The target is a secreted protein, and the binder is a nanobody; both chains are numbered sequentially as shown.

Target: MNKLLLSACALFAALAVHAPSPATAPAAADKAPAKAQAAKPAKADDRQLIQSAERAAPRQVAQGATVVAVEADGKMRTLRQGKNGFTCMPDNPATPGPDPMCMDKAAMEWAQAWMEKKPPPAGKVGFMYMLEGGTDASNTDPHAQKPTADNNWVKTGPHVMIVGAEPSFYEMYPKDAKPDTRVPYVMWPGTPYQHLMIPVR

Starting nanobody: QVQLVESGGGLVQAGDSLRLSCAASGRFFGIVAMGWFRQAPGKERERVASISFSSGSTDYADSVKGRFTISRDNAKRTLYLQMNTLKPEDTAVYYCAALSFFGSKYWGQGTQVTVSS

The predicted pose of the binder on its target:
């Protein structure tokens, strides 16, 4: 079991946060309108989840990969065990576009470090496939949440990433703040999270 | 990062219903589950209900099963908690939370629910 699976189990660690509600609800706590019985969402068929995850990568990579989904309790469930060293996860229907992904172990560790704002593991080169595209991002700020006038927001499109390489590797490719995203380019150049974006299609 | 804002709390009587809302904004990349937690005075924060976006599974604390229902509207990026048959023991600050695939957690500021007998 890798560090990412163990980190998911920490979702429910207690945090003591107390803040007053800014609610402007009608006086005397407006009783809910006629109760909507929001039925428990039907669990997606495992076959459909596997098919979604497989669209992230070329057929030969996807078919040999482990497929996982995160359950409501924060635990990782293996939908299919693979043996080629890649782990794929299905599209998140809560995001606007399809975003399934397949990552090798090094890419998963890199992505975790990026999300936690920690240094990525040294000397571990990883591959991440996102053949249905990803979320648009700043090319210069690894943690930007939205476009601004100065953060070089780009459309990423379908792509493959090489992460975790030594800095000298990235010197071989364009490191412009405003890249041509139709050719290989470095995203987040000069940061600990710099990586090669390889557009496909 | 994702930002979470709760609403819908208030003062109600035992037996009443309330519906909490959690509006999510900002970057949603990698968010794979969301849930509701609560913290009563003098108690530790506890999970109330949660939902996985990718698998669709839900999970409820035993104390709320059959009374509370979690749901979502992906188009509005909004998570709901329908709370029926409220009891004084449900009095707490209710927090919305989001989980990333890689283990990062994000919290709202909370909304007070008070259930009088």
């Amino acid at each position: 079991m890798n560090k990412l699976l163990l980190s998911a189990c920490a979702l429910f660690a207690a945090l003591a946060v107390h803040a007053p509600s800014p609610a402007t609800a009608p006086a005397a706590a407006d009783k809910a309108p006629a109760k909507a019985q929001a039925a428990k969402p039907a669990k997606a068929d495992d076959r459909q989840l596997i098919q979604s995850a497989e669209r992230a990568a070329p057929r030969q990579v996807a078919q040999g990969a482990t497929v996982v989904a995160v359950e409501a309790d924060g635990k990782m469930r293996t939908l299919r065990q693979g043996k080629n060293g890649f782990t794929c996860m299905p599209d998140n229907p809560a995001t606007p576009g399809p975003d399934p992904m397949c990552m090798d172990k090094a890419a998963m560790e890199w992505a975790q470090a990026w999300m936690e704002k920690k240094p990525p593991p040294a000397g571990k080169v990883g591959f991440m496939y996102m053949l249905e595209g990803g979320t648009d991002a700043s090319n210069t700020d690894p943690h930007a949440q939205k476009p601004t006038a100065d953060n070089n927001w780009v459309k990423t499109g379908p792509h493959v990433m090489i992460v975790g390489a030594e800095p000298s590797f990235y010197e071989m490719y364009p490191k412009d703040a405003k890249p041509d995203t139709r050719v290989p380019y470095v995203m987040w150049p000069g940061t600990p999270y710099q990586h090669l974006m390889i557009p496909v299609r | 990062q994702v930002q979470l804002v709760e609403s819908g709390g208030g003062l109600v009587q035992a037996g009443d219903s309330l519906r909490l809302s959690c509006a999510a904004s900002g970057r949603f990349f990698g968010i794979v589950a969301m849930g509701w937690f609560r913290q009563a005075p003098g108690k530790e924060r506890e999970r109330v209900a949660s939902i996985s976006f990718s698998s669709g599974s839900t999970d409820y604390a035993d104390s709320v099963k059959g009374r509370f229902t979690i749901s979502r509207d992906n188009a509005k990026r909004t998570l709901y908690l329908q709370m029926n048959t409220l009891k004084p023991e449900d009095t707490a600050v209710y927090y919305c939370a989001a989980l990333s695939f890689f283990g990062s957690k994000y919290w709202g500021q909370g909304t007070q629910v008070t259930v009088s007998s």

Every structure and every outcome described here is a model's computed view of the interface, not a laboratory measurement.

When Ser55Ile and Ser57Tyr are introduced together into the starting nanobody, our first best design so far, predicted binding to the target is greatly weakened. Both serines sit in the second binding loop, CDR2. In the starting model the side chains of both hydrogen-bond to the target's Glu71; Ser57 also reaches the backbone of the target's Ala72, and Ser55 pairs backbone to backbone with its Ala44. The double variant has no pose the model trusts. A likely factor is that isoleucine's side chain cannot hydrogen-bond to Glu71, though the pair leaves the blame unassigned. The starting nanobody stands.

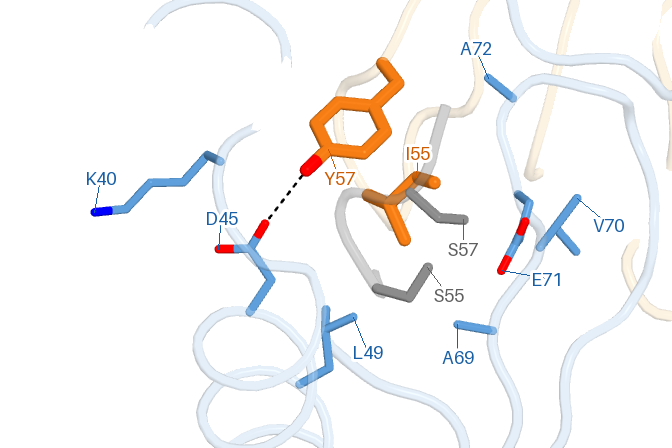
Ser55Ile and Ser57Tyr in close-up, with the old side chains in gray, the new ones in orange and target residues, including Ala69, Val70, Glu71 and Ala72, in blue. Each close-up shows one of several predicted models, with close polar atoms joined by dashes; some don't hold up in repeat predictions, and the text doesn't count them.

The next step pairs Phe29Leu, in CDR1, with Ile51Leu, in CDR2. On the target: a probable impairment, so the best design so far is kept. Phe29 had packed against the target's Met101 and Trp114, and Ile51 against its Pro41. The variant's pose is too uncertain to read new contacts from. Leucine lacks phenylalanine's aromatic ring, which may cost contact beside Trp114, but Ile51Leu changed at the same time.

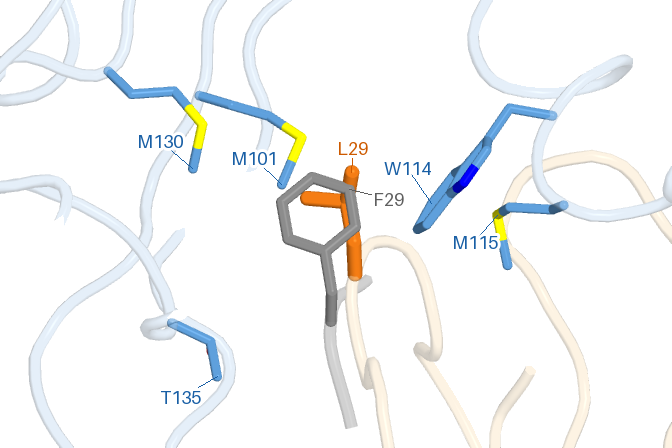
Phe29Leu in close-up, with the target's Met101, Trp114, Met115, Met130 and Thr135.

Now take Ser57Trp with Phe101Trp, the second of these in CDR3. Predicted affinity following the two substitutions turns out lower, and neither is carried forward. Before the change, Ser57 made its hydrogen bonds to the target's Glu71 and Ala72, while Phe101 lay among Val68, Val70, Met76, Met89 and Met108. No reliable pose shows where the tryptophans go. Both are much bulkier than what they replace, so crowding is a reasonable guess, and only a guess.

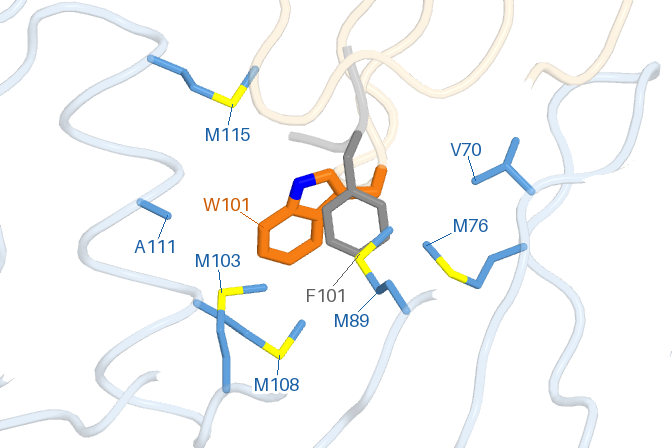
Phe101Trp in close-up, with the target's Val70, Met76, Met89, Met103, Met108, Ala111 and Met115.

When Ser55Thr is introduced alone into the best design so far, predicted binding is greatly improved, and the variant becomes the new best. Thr55 keeps the side-chain hydrogen bond to the target's Glu71 and now also packs against that residue. The backbone pairing with Ala44 is no longer seen, the whole pose shifts, and neighboring Ser54 gains a hydrogen bond to the backbone of the target's Asp91. Threonine is serine plus a methyl group, so the inference is simple: the hydroxyl is retained and some packing surface is added.

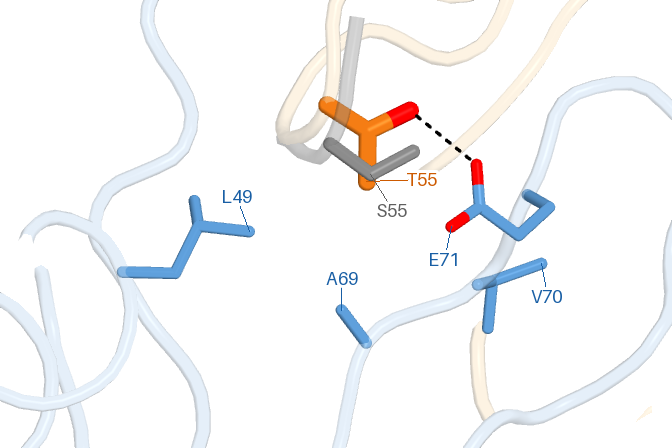
Ser55Thr in close-up, with the target's Leu49, Ala69, Val70 and Glu71.

Phe101Leu and Phe102Leu, side by side in CDR3, on the target: a probable large impairment. The best design so far stays as it was. Phe101 had touched the target's Val68, Met76, Met89 and Met108; Leu101 keeps only Met89. Phe102 had packed on Met103, Met108, Ala111, Gln112 and Met115; Leu102 holds on to Gln112 and Met115 and picks up Leu4. The smaller, non-aromatic side chains probably cover this methionine-rich surface less well, but the step cannot say which phenylalanine matters more.

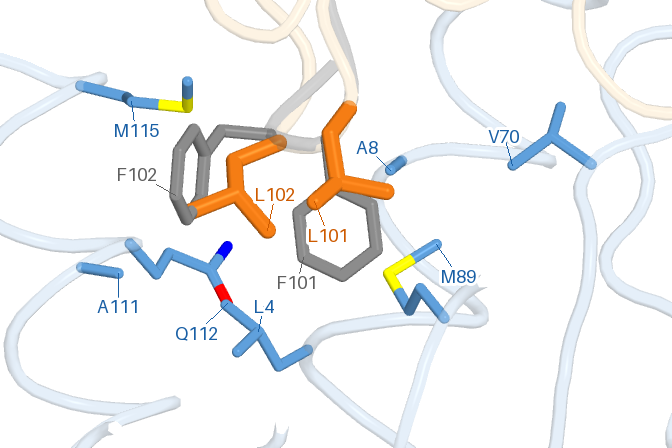
Phe101Leu and Phe102Leu in close-up, with the old binder laid onto the new pose and the target's Leu4, Ala8, Val70, Met89, Ala111, Gln112 and Met115.

Next come Thr55Ser, which restores the original residue, and Leu99Phe in CDR3. Predicted affinity following this pair turns out much lower, and the pair is dropped. Ser55 now only brushes the target around Lys43, Leu49 and Glu71, with no hydrogen bond to Glu71. Leu99 had packed on the target's Gly74, whereas Phe99 finds no lasting contact. Losing threonine's methyl fits the result, but the larger side chain at position 99 may share the blame.

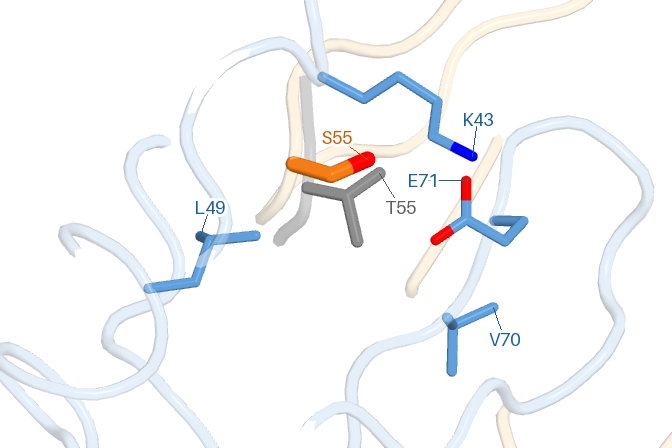
Thr55Ser in close-up, with the old binder laid onto the new pose and the target's Lys43, Leu49, Val70 and Glu71.

When Thr55Asn and Ser104Arg are introduced into the best design so far, predicted binding is greatly weakened, and we keep what we had. Thr55 had been bonded to and packed on the target's Glu71; Ser104, in CDR3, had hydrogen-bonded to its Glu116. The variant gives no dependable pose. Charge offers no easy explanation, since arginine ought to suit a glutamate, so the cause stays open.

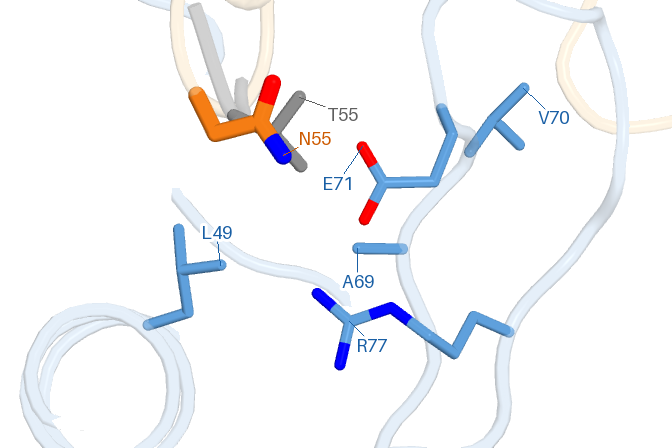
Thr55Asn in close-up, with the variant laid onto the earlier design's pose and the target's Leu49, Ala69, Val70, Glu71 and Arg77.

Leu99Ile and Phe102Ser on the target: a probable large impairment, and another pair left behind. Ile99 loses the steady contact with the target's Gly74. Ser102 gains a hydrogen bond to Glu116 but keeps only Gln112 from the old packing set. Neighboring Phe101 moves too, giving up Val68, Met76 and Met89 for Met115. One new polar bond probably does not repay the loss of a large aromatic side chain, although Leu99Ile clouds the reading.

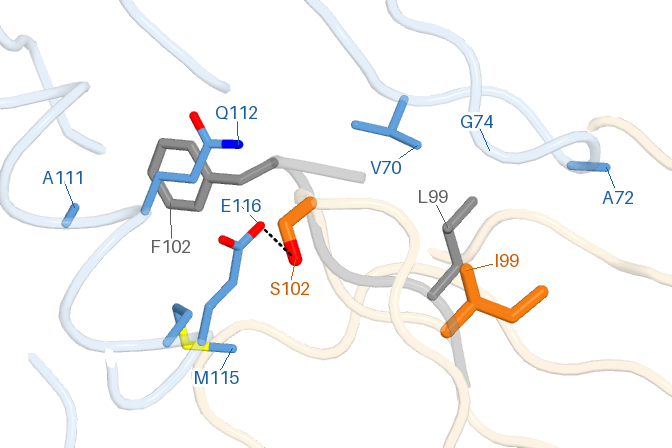
Phe102Ser and Leu99Ile in close-up, with the target's Val70, Ala72, Gly74, Ala111, Gln112, Met115 and Glu116.

This step combines Phe28Leu, in CDR1, with Tyr106Ala, in CDR3. Predicted affinity following the pair turns out higher, and both are carried forward. Leu28 still packs on the target's Ala94, gives up Thr95, and gains a hydrogen bond from its backbone to Asn92. Tyr106 had made only passing contact with Met115, and Ala106 makes none. Elsewhere, Arg27's side chain now bonds to the backbone of the target's Thr135 and Asp136. Those new polar contacts may explain the gain, but the two substitutions cannot be separated.

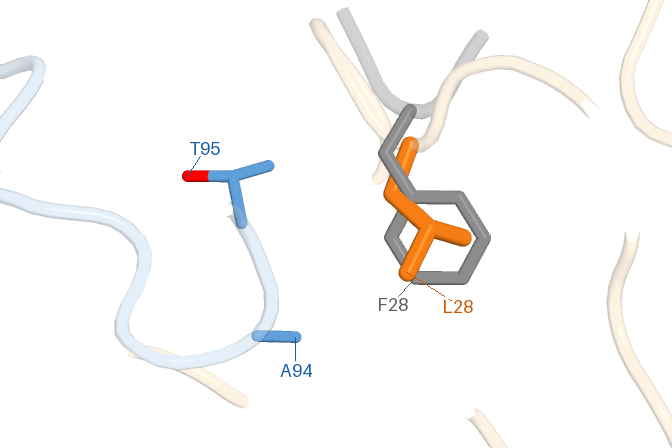
Phe28Leu in close-up, with the old binder laid onto the new pose and the target's Ala94 and Thr95.

When Ser50Asn and Phe102Ser are introduced into the best design so far, predicted binding is greatly weakened, so they go no further. In CDR2, Asn50 packs on the target's Ala72 but loses the side-chain hydrogen bond Ser50 made to that residue's backbone. Ser102 touches Gln112 and Glu116, no longer reaching Met108, Ala111 or Met115. Arg27's bonds to Thr135 and Asp136 vanish as well. The small, polar serine is again a plausible culprit at 102, again with a partner.

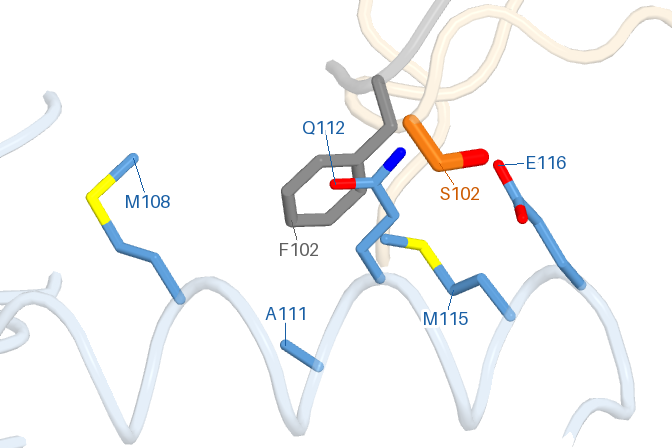
Phe102Ser in close-up, with the target's Met108, Ala111, Gln112, Met115 and Glu116.

Arg27Tyr and Leu28Gln, neighbors in CDR1, on the target: a probable large impairment. The best design so far is unchanged. Tyr27 packs on the target's Thr135 and Gln145 and keeps a backbone bond to Gln145, but the arginine side chain's bonds to the backbone of Thr135 and Asp136 are gone. Gln28 merely grazes Ala94 and Thr95, without Leu28's backbone bond to Asn92. Polar glutamine is probably a poorer match for Ala94 than leucine; how the loss divides between the two positions is unknown.

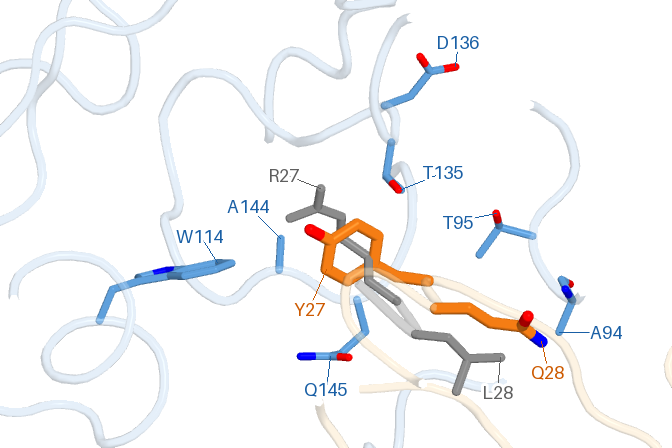
Arg27Tyr and Leu28Gln in close-up, with the target's Ala94, Thr95, Trp114, Thr135, Asp136, Ala144 and Gln145.

Val32Ala, in CDR1, is tried with Phe101Ile, in CDR3. Predicted affinity following the two turns out higher, and this becomes the best design so far. Ala32 still packs on the target's Val70. Ile101 touches Met89 and Met115, fewer residues than Phe101 did, while neighboring Phe102 adds Met76. Some CDR2 contacts disappear, including Ser54's bond to Asp91. The listed contacts do not really account for the improvement; easier packing around smaller side chains is one possibility.

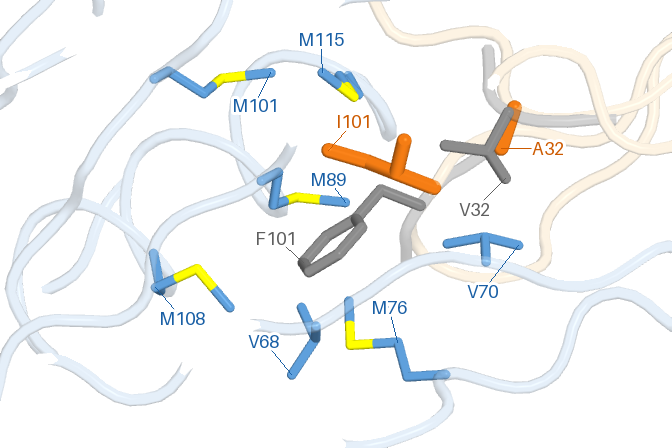
Phe101Ile and Val32Ala in close-up, with the target's Val68, Val70, Met76, Met89, Met101, Met108 and Met115.

When Ile31Leu and Ala33Gly, both in CDR1, are introduced into the best design so far, predicted binding is left essentially unchanged, and the pair is not adopted. Leu31 keeps the backbone hydrogen bond to the target's Asn92, which does not depend on the side chain. Ala33 had only light contact with Glu71 and Ala72, so glycine had little to lose.

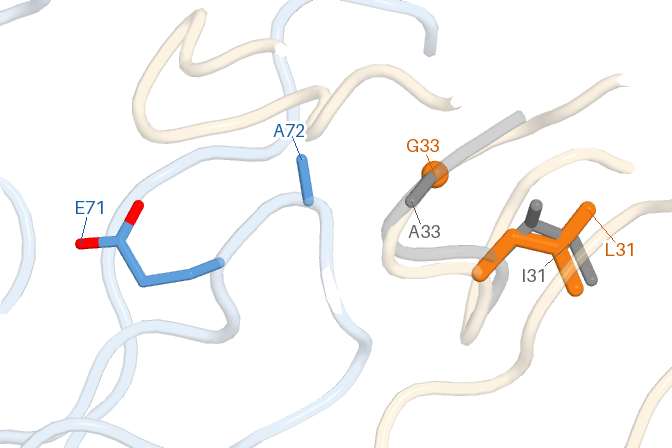
Ile31Leu and Ala33Gly in close-up, with the target's Glu71 and Ala72.

Thr55Lys, on its own, on the target: a probable impairment, and threonine stays. Lys55 forms a salt bridge with the target's Glu71 and packs on Leu49, but it also sits near the like-charged Arg77. Meanwhile Ser52 loses its bond to the backbone of Val70, and Ser57 loses its bonds to Glu71 and Ala72. The new charge attraction apparently does not make up for that disrupted network.

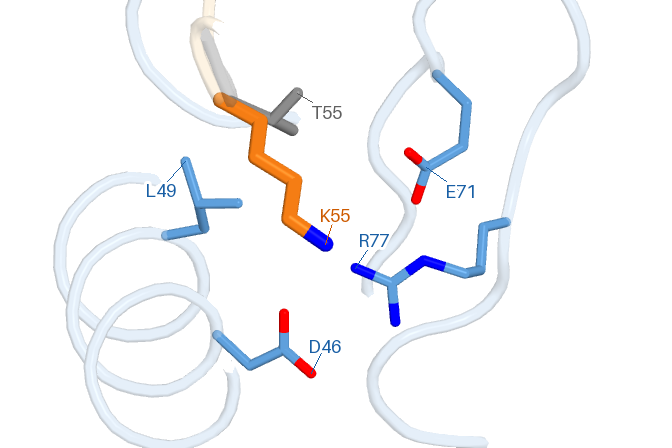
Thr55Lys in close-up, with the old binder laid onto the new pose and the target's Asp46, Leu49, Glu71 and Arg77.

Two more CDR2 substitutions, Ser54Leu and Gly56Gln, go in together. Predicted affinity following them turns out lower, and the best design so far holds. Leu54 packs on the target's Ala69, Val70 and Asn92, where Ser54 had made only loose contact; Gln56 gains nothing firm. The added packing would suggest a benefit, so the contacts do not explain the loss.

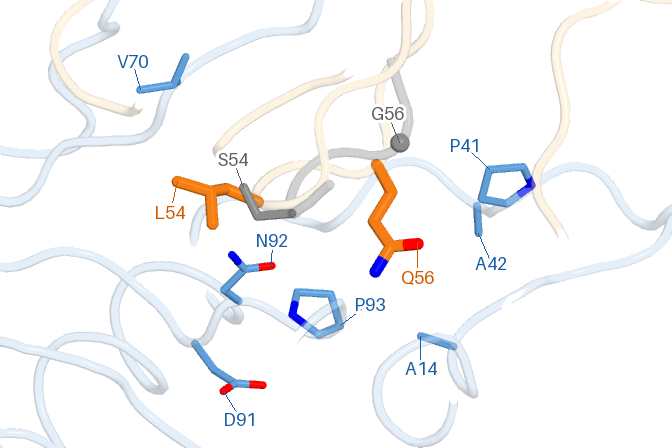
Ser54Leu and Gly56Gln in close-up, with the target's Ala14, Pro41, Ala42, Val70, Asp91, Asn92 and Pro93.

When Phe29Met and Ser57Pro are introduced into the best design so far, predicted binding is greatly weakened, and both are rejected. Phe29 had packed on the target's Met101, Trp114, Met130 and Thr135, and Ser57 had bonded to Glu71 and Ala72. The variant has no pose worth trusting. Proline has no side-chain hydroxyl to replace serine's bonds, which probably hurts, though Phe29Met may contribute.

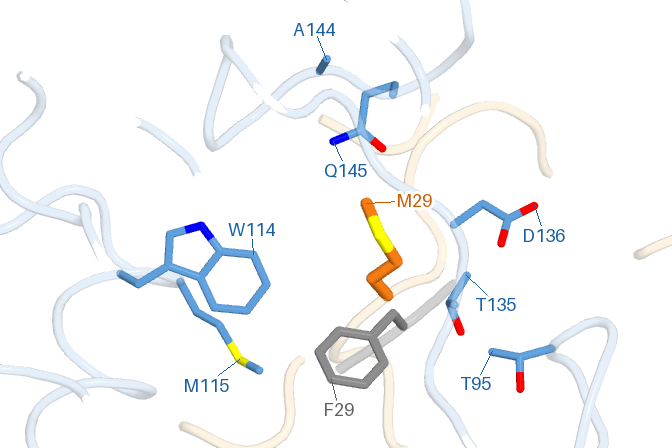
Phe29Met in close-up, with the variant laid onto the earlier design's pose and the target's Thr95, Trp114, Met115, Thr135, Asp136, Ala144 and Gln145.

Phe102Met, by itself, on the target: a probable impairment, so phenylalanine remains. Met102 still packs on the target's Ala111, Gln112 and Met115 and adds Leu5, but loses Met76 and Met108. Here no partner confuses the picture: a flexible, greasy side chain does not fully replace the aromatic ring.

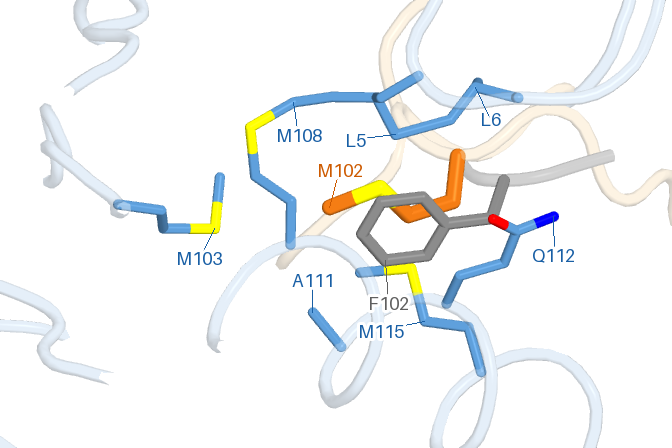
Phe102Met in close-up, with the target's Leu5, Leu6, Met103, Met108, Ala111, Gln112 and Met115.

Ile31Leu returns, this time with Ser57Tyr. Predicted affinity following the pair turns out lower, and the best design so far is retained. Leu31 again keeps its backbone bond to the target's Asn92. Tyr57 packs on Lys43 but loses Ser57's bonds to Glu71 and Ala72. Since Ile31Leu was part of a neutral pair earlier, suspicion falls on the bulkier tyrosine, without proof.

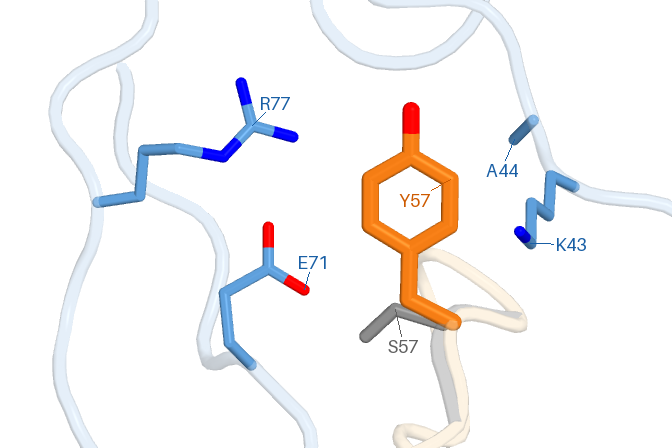
Ser57Tyr in close-up, with the old binder laid onto the new pose and the target's Lys43, Ala44, Glu71 and Arg77.

The overall best is therefore the design carrying Phe28Leu, Val32Ala, Ser55Thr, Phe101Ile and Tyr106Ala, predicted to bind far better than the starting nanobody.

Best design: QVQLVESGGGLVQAGDSLRLSCAASGRLFGIAAMGWFRQAPGKERERVASISFSTGSTDYADSVKGRFTISRDNAKRTLYLQMNTLKPEDTAVYYCAALSIFGSKAWGQGTQVTVSS

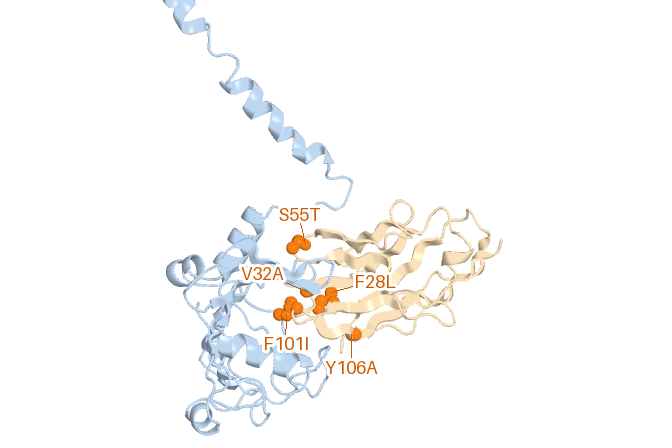
The whole final complex, with the target in pale blue, the binder in pale orange and the side chains that differ from the start as orange spheres.

So what does this target want from a binder? Around its Glu71, the predictions favor small hydroxyl side chains. Threonine at binder position 55 is the clearest case: it improves on serine alone, and lysine alone does worse despite its salt bridge. Serine at 57 looks worth keeping, since tyrosine, tryptophan and proline all came with losses, though always in pairs. Against the target's methionine-rich surface, position 102 favors phenylalanine: methionine alone is worse, and leucine and serine fell in pairs. Position 101 accepts isoleucine in a winning pair, so an aromatic ring is not essential there. In CDR1, the predictions lean toward phenylalanine at 29, arginine at 27 reaching the target's Thr135 and Asp136, and leucine at 28 beside its Ala94, all on paired evidence. What to avoid is bulk at 57, a small polar residue at 102, and trading an established hydrogen-bond network for a single new charge.